# Fitting a nanobody to a DUF6881 protein

The surface covered by this nanobody combined hydrophobic strands, a proline-rich loop, a short stretch of helix and several acidic side chains. It belonged to a DUF6881 domain-containing protein from Paraburkholderia. All structures and binding outcomes here were computed, not measured.

Target sequence: MRVSDKPGKADGEQKMDEAFQPIYIDVAWTHDFEAEPIRLVSQLDNQRYEVRKLEFFRDGRVGYADGLKSAMGTQLGELPVPPLIEINSDAQFDARIIESTLFNQLWSKHAFGPEA

Starting nanobody: QVQLVESGGGSVQAGGSLRLSCAASGTTSSIKAYGWFRQAPGKEREGVAALYTDSGNPYYADSVKGRFTVSLDNAKNTVYLQMNSLKPEDTALYYCAATTIAGYLAGRSGFFDYWGQGTQVTVSA

Folding the sequences together gives this model.
Amino acid sequence: MRVSDKPGKADGEQKMDEAFQPIYIDVAWTHDFEAEPIRLVSQLDNQRYEVRKLEFFRDGRVGYADGLKSAMGTQLGELPVPPLIEINSDAQFDARIIESTLFNQLWSKHAFGPEA
Amino acid sequence: QVQLVESGGGSVQAGGSLRLSCAASGTTSSIKAYGWFRQAPGKEREGVAALYTDSGNPYYADSVKGRFTVSLDNAKNTVYLQMNSLKPEDTALYYCAATTIAGYLAGRSGFFDYWGQGTQVTVSA
């Protein structure tokens, strides 16, 4: 388990957006594997480690992980996630930054109980 | 299709250095990423470093940043892990891994298709 929630002590008139803004990404993955996700949606900490993750599978199942609990075999990555430009250099992927509101909507829908 | 053979493990005192090698053979042109993983007795396997083959960019676990360096010699199809300033907590069985699936997923050990046999690193106080 990683200690990723330690805020830095920002003194004075520090820019609020630099130090502790989570990054949220939505990655579409095009492939023919049956058991791998086709969409990965992640919250990253300031060192680009995944702290919450959703995986959407071809058959409609949704996995999630947050370091304490998980579903459908989904696991947080063990190394930092590369920048989007590097992810997108692989034609299998189409990655974009999303807003926290979209991530939180998806998280609430899928990580706290079954949808229907 | 891909075989990986680690070497270079051994015993050193804390503060010492070791260089691990991972020779890749087979269809190595299809490799999207290499990874180094380690597993200490009684612990889960953890990621140490990854190297994406198309960009050459390395990524490291926080616990090894500034001490470990991953590199690739394309001519030899050999991935290296230079380990400096070693600590007793670095003691583990170290594995080289490769994936032909996708480089983005290199941070997740479950996506690596090919694994070496492991090489033991022991760091004494």

Numbering runs sequentially along each chain, without an antibody scheme. Initially, the binder's CDR2 loop lay against target P80, P82, P83 and E86, while CDR3 covered hydrophobic target residues including V27, W29, L40 and F93. Each variant was made from the best design so far, called the template.

## 1. Y to N at position 104

The binder bearing N104 was predicted to stick less well than the template. In CDR3, Y104 had nestled against target V27, L40, V81, P82, I87 and F93. Asparagine is smaller and more polar, so it probably covered this greasy patch poorly, although the variant gave no reliable structure to inspect.

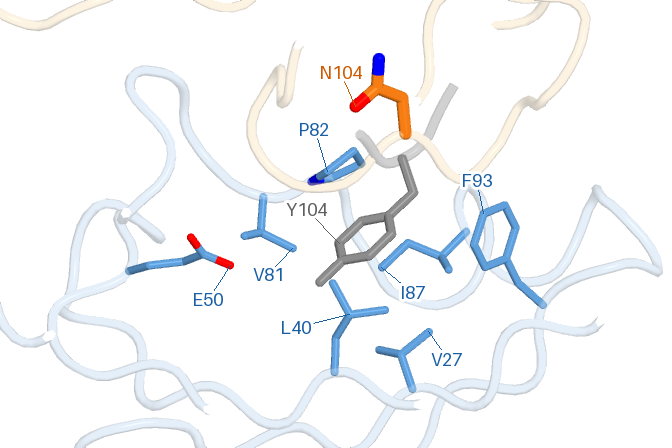
Y to N at binder position 104, with the old side chain gray, the new one orange and target residues, including V27, L40 and F93, blue. Only one of the repeated predictions is pictured each time, with dashes for its possible hydrogen bonds; the text counts only contacts that most of the models share.

## 2. N to Y at position 57, L to F at 105, G to I at 107

These changes likely made the nanobody a far looser binder than the template. Binder N57 had hydrogen-bonded to target E86, L105 had rested on target W29, and G107 had paired with the target backbone at E78 and L79. All three replacements added bulk and may have crowded the interface, but the new placement was uncertain and no single change could be blamed.

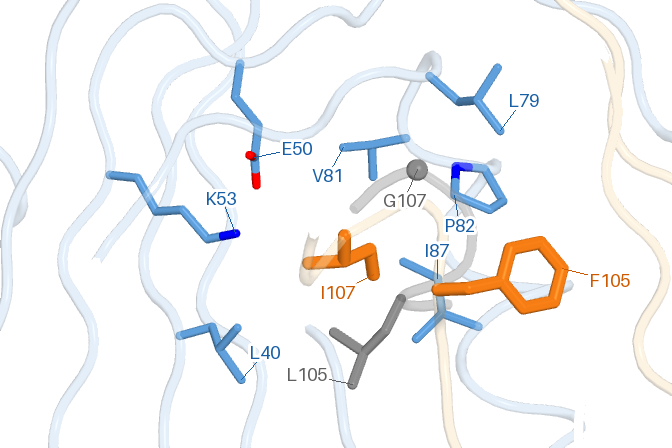
L to F at 105 and G to I at 107, with target L40, K53, L79 and V81.

## 3. Y to R at position 104

The R104 form was modelled to grip less tightly than the template. No dependable arrangement replaced the tyrosine's hydrophobic contacts. Arginine is long but charged, so this result and the asparagine one suggested that the patch preferred a large, mostly nonpolar side chain.

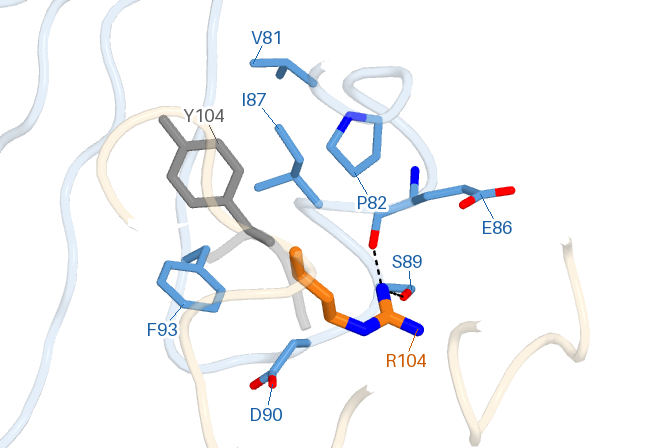
Y to R at 104, with target V81, P82, I87 and F93.

## 4. Y to I at position 52

This CDR2 change helped predicted binding, and the variant became the template. Isoleucine lay against target P82 and E86, just as tyrosine had. Elsewhere, binder R108 no longer sat close to the similarly positive target K53. A compact hydrophobic side chain may have fitted better beside the proline, though the unchanged partners left the cause unclear.

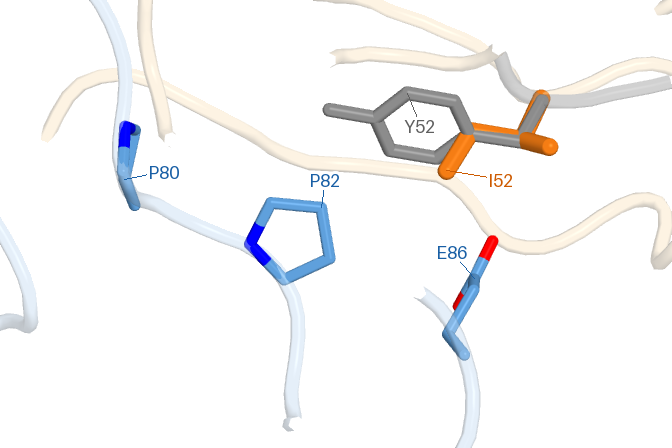
Y to I at 52, with target P80, P82 and E86.

## 5. T to L at position 99

In the L99 variant, predicted recognition of the target was far poorer than the template's. T99, near the start of CDR3, had made no consistent target contact, and the variant could not be placed with confidence. Leucine might have altered the loop's shape, but the contacts offered no explanation.

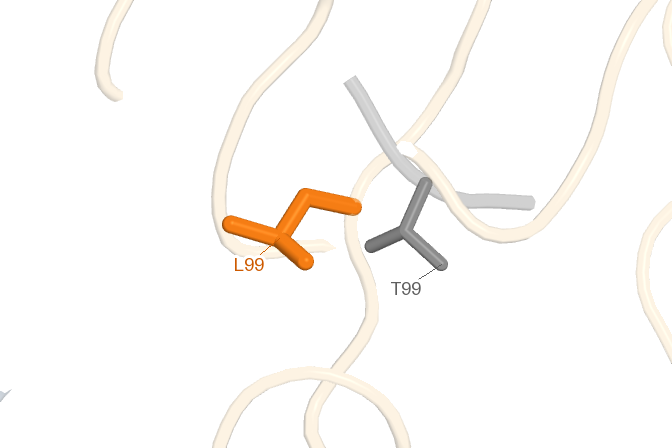
T to L at 99, with no target residue near enough to draw.

## 6. N to D at position 57

With D57, the binder was expected to stick far less well than the template. N57 in CDR2 had hydrogen-bonded to target E86. Aspartate still pressed against that glutamate but lost the bond and brought two negative charges together. Because the shape hardly changed, repulsion was a likely cause.

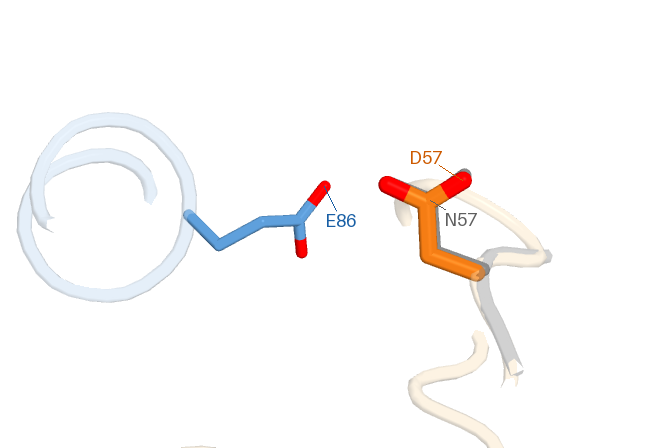
N to D at 57, beside target E86.

## 7. N to S at position 57, I to R at 101, F to K at 111

This trio likely produced a far looser binder than the template. In CDR3, R101 formed a salt bridge with target E36, replacing isoleucine's contacts with target W29, F33 and Q92. Binder F111 had leaned on target W29, whereas K111 only grazed target Q75.

The binder also shifted. Its A102 and A106 gained hydrophobic contacts, but positions 52, 55 and 57 all let go of target E86, and binder K32 lost its salt bridge to target D90. Those losses may have outweighed the gains.

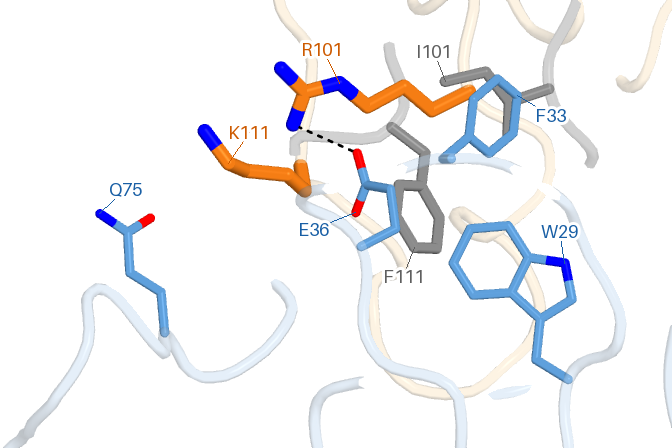
I to R at 101 and F to K at 111, with target W29, F33, E36 and Q75.

## 8. K to Y at position 32, I to Y at 101, A to T at 106

This form had a far weaker computed grip than the template. Tyrosine could not preserve the salt bridge from CDR1's K32 to target D90. Larger side chains also replaced binder I101, beside target W29 and F33, and binder A106, which had brushed target L40 and V81, among others. With no trustworthy structure, lost charge and possible crowding could not be told apart.

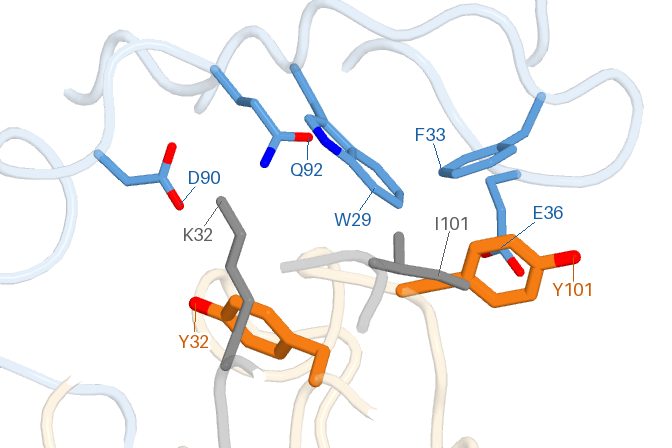
I to Y at 101 and K to Y at 32, with target W29, F33 and D90.

## 9. Y to F at position 59, Y to G at 104, L to T at 105

Together, these changes badly hurt predicted binding. In this template, binder Y59 lay on target P82 and P83, Y104 only skimmed target V81 and P82, and L105 had no lasting contact. The variant's placement was unresolved. Stripping hydrophobic bulk from CDR3 and adding a flexible glycine may have unsettled the loop, though losing the hydroxyl at 59 could also have mattered.

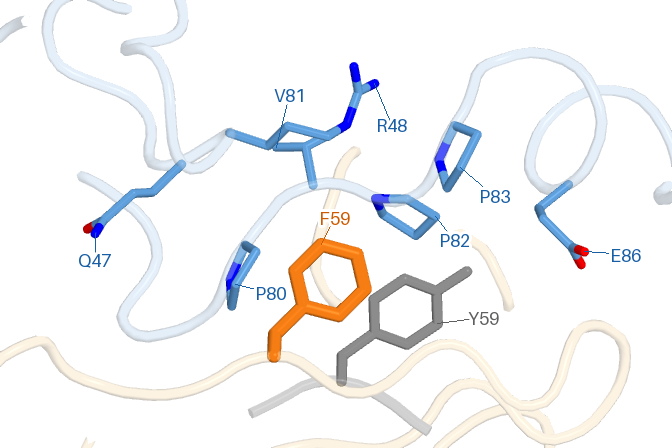
Y to F at 59, with target P80, P82, P83 and E86.

## 10. N to S at position 57

In the S57 variant, modelled recognition was poorer than the template's. Serine kept a hydrogen bond to target E86, so the contacts did not readily explain the drop. Asparagine's longer amide may have offered better geometry, while neutral serine at least avoided aspartate's repulsion.

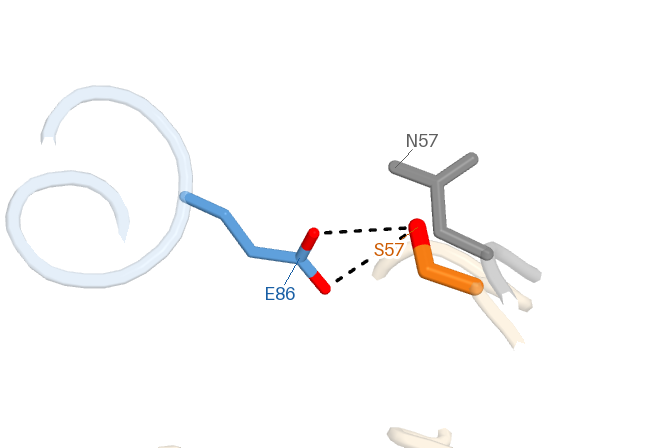
N to S at 57, beside target E86.

## 11. T to L at position 99, I to R at 101, F to K at 111

The binder bearing these changes was predicted to stick far better than the template, and took its place. Binder positions 101 and 111 gave up target W29, and both formed salt bridges with target E36. R101 also kept isoleucine's contact with target F33 and its backbone hydrogen bond to target Q92. L99, like threonine, had no stable target partner.

Binder G107 and S109 gained backbone hydrogen bonds to target E78. Meanwhile, the bridge from binder K32 to target D90 disappeared, and binder R108 again approached target K53.

Context mattered: L99 alone had fared far worse, as had R101 and K111 alongside S57. Perhaps leucine suited the loop only with the charged pair present, or the pair needed N57 to hold CDR2 in place.

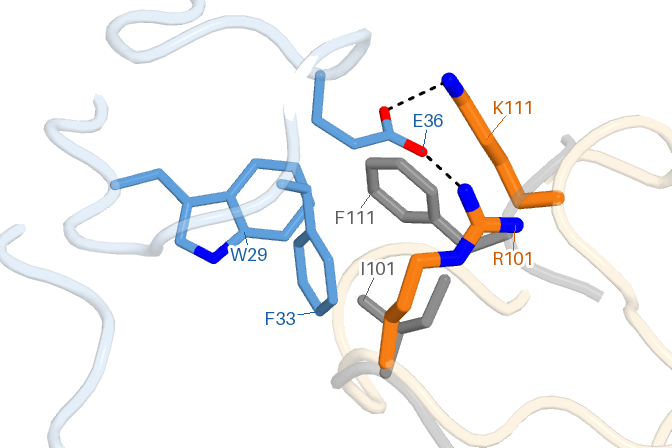
I to R at 101 and F to K at 111, with target W29, F33 and E36.

## 12. P to T at position 58, A to L at 106, G to N at 110

These changes likely left the binder far looser than the new template. Position 58 had no persistent target contact either way. Where binder A106 had grazed target L79, L106 met target V27 and F93, and binder N110 reached target L79 where glycine had held nothing. However, binder S109 lost its backbone bond to target E78. The added contacts may have come at the expense of loop shape.

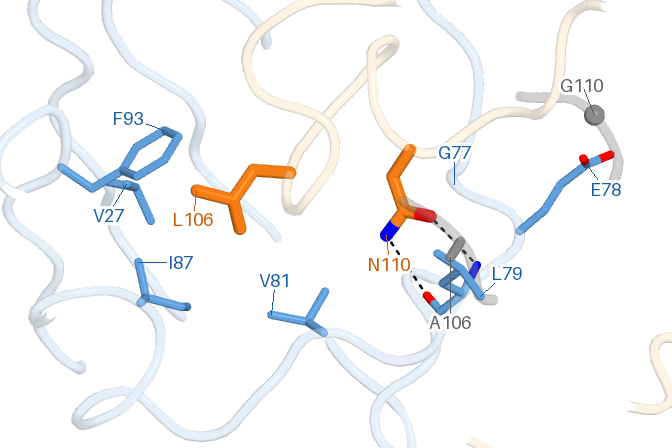
A to L at 106 and G to N at 110, with target V27, L79 and F93, and the old binder overlaid on the new pose.

## 13. D to G at position 54

The G54 form was predicted to grip far less tightly than the template. Neither residue engaged the target steadily, yet binder N57 stopped nestling against target E86, and binder Y59 lost a hydrogen bond to it. Aspartate may have braced CDR2 in a way that flexible glycine could not.

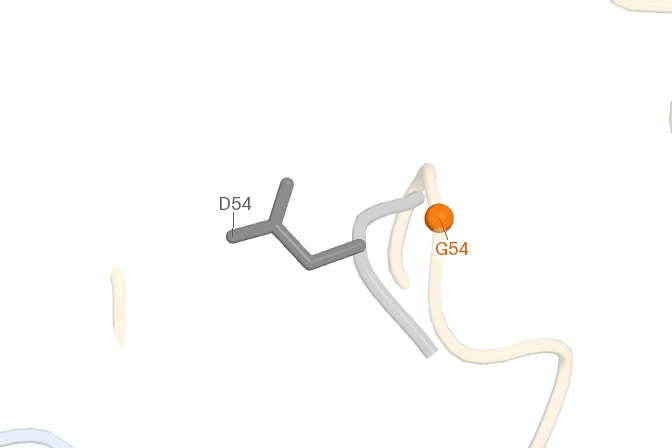
D to G at 54, with the old binder overlaid on the new pose and no target residue close enough to draw.

## 14. Y to M at position 34

This CDR1 change greatly hurt computed binding. Neither side chain held a regular target contact, and binder G107 even gained a backbone bond to target L79. The contacts did not explain the loss, though the ring may have supported neighbouring binder loops.

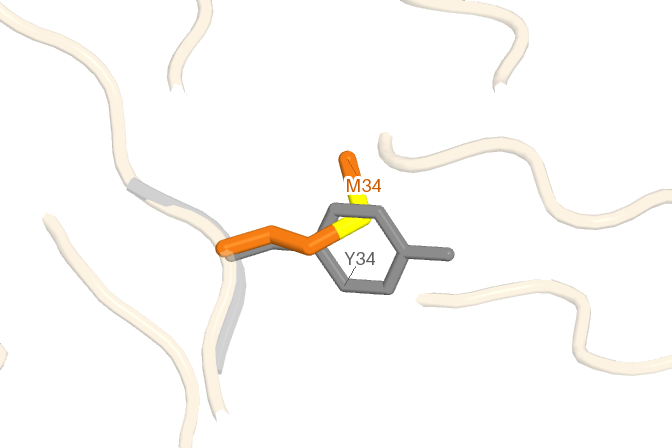
Y to M at 34, with no target residue within drawing range.

## 15. N to S at position 57, G to A at 103, G to N at 110

In this variant, predicted recognition was poorer than the template's. The binder sat differently: position 57 lost target E86, and position 103 lost a faint contact with target D90. Binder N110, unlike glycine, hydrogen-bonded to target Q75. Serine had already been unfavorable alone, but replacing two CDR3 glycines may also have contributed.

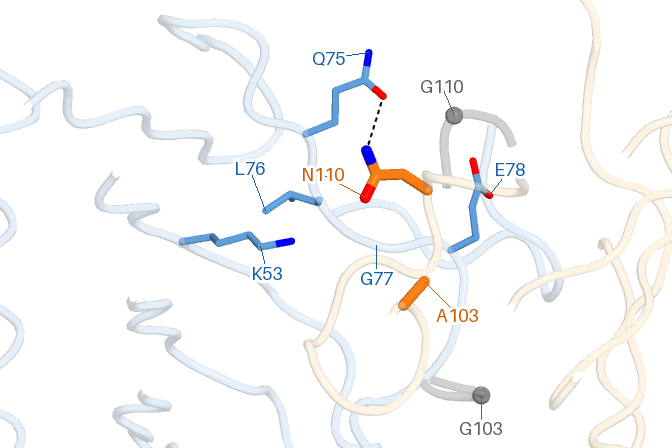
G to N at 110 and G to A at 103, with target K53, Q75 and E78, and the old binder overlaid on the new pose.

## What the predictions favored

Variant 11 was the best design, with a confidently modelled interface and far better predicted binding than the start. It carried Y to I at position 52, T to L at 99, I to R at 101 and F to K at 111.

Final nanobody: QVQLVESGGGSVQAGGSLRLSCAASGTTSSIKAYGWFRQAPGKEREGVAALITDSGNPYYADSVKGRFTVSLDNAKNTVYLQMNSLKPEDTALYYCAALTRAGYLAGRSGKFDYWGQGTQVTVSA

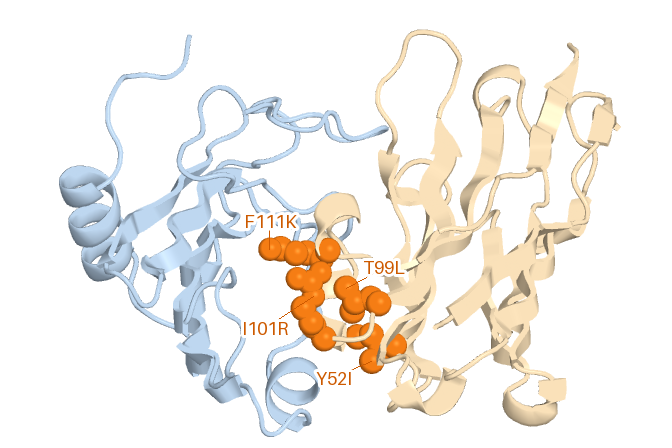
The final complex, with the target pale blue, the binder pale orange and the changed side chains as orange spheres.

Around target E86, the predictions favored compact, hydrophobic I52 and neutral hydrogen-bond donors at binder S55, N57 and Y59. On the target's hydrophobic patch, they favored aromatic Y104, flanked by nonpolar A102 and L105. Positive charges suited other acidic sites: binder R108 paired with target E55, while R101 and K111 paired with target E36, improving the design only in company with L99 and N57. Binder G47, G107 and S109 held target E78 through hydrogen bonds.

The predictions argued against a negative or shorter side chain at binder position 57, a small polar or charged one at 104, and combinations that enlarged CDR3's glycines. They also favored keeping binder Y34 and D54, which mattered despite having no steady hold on the target.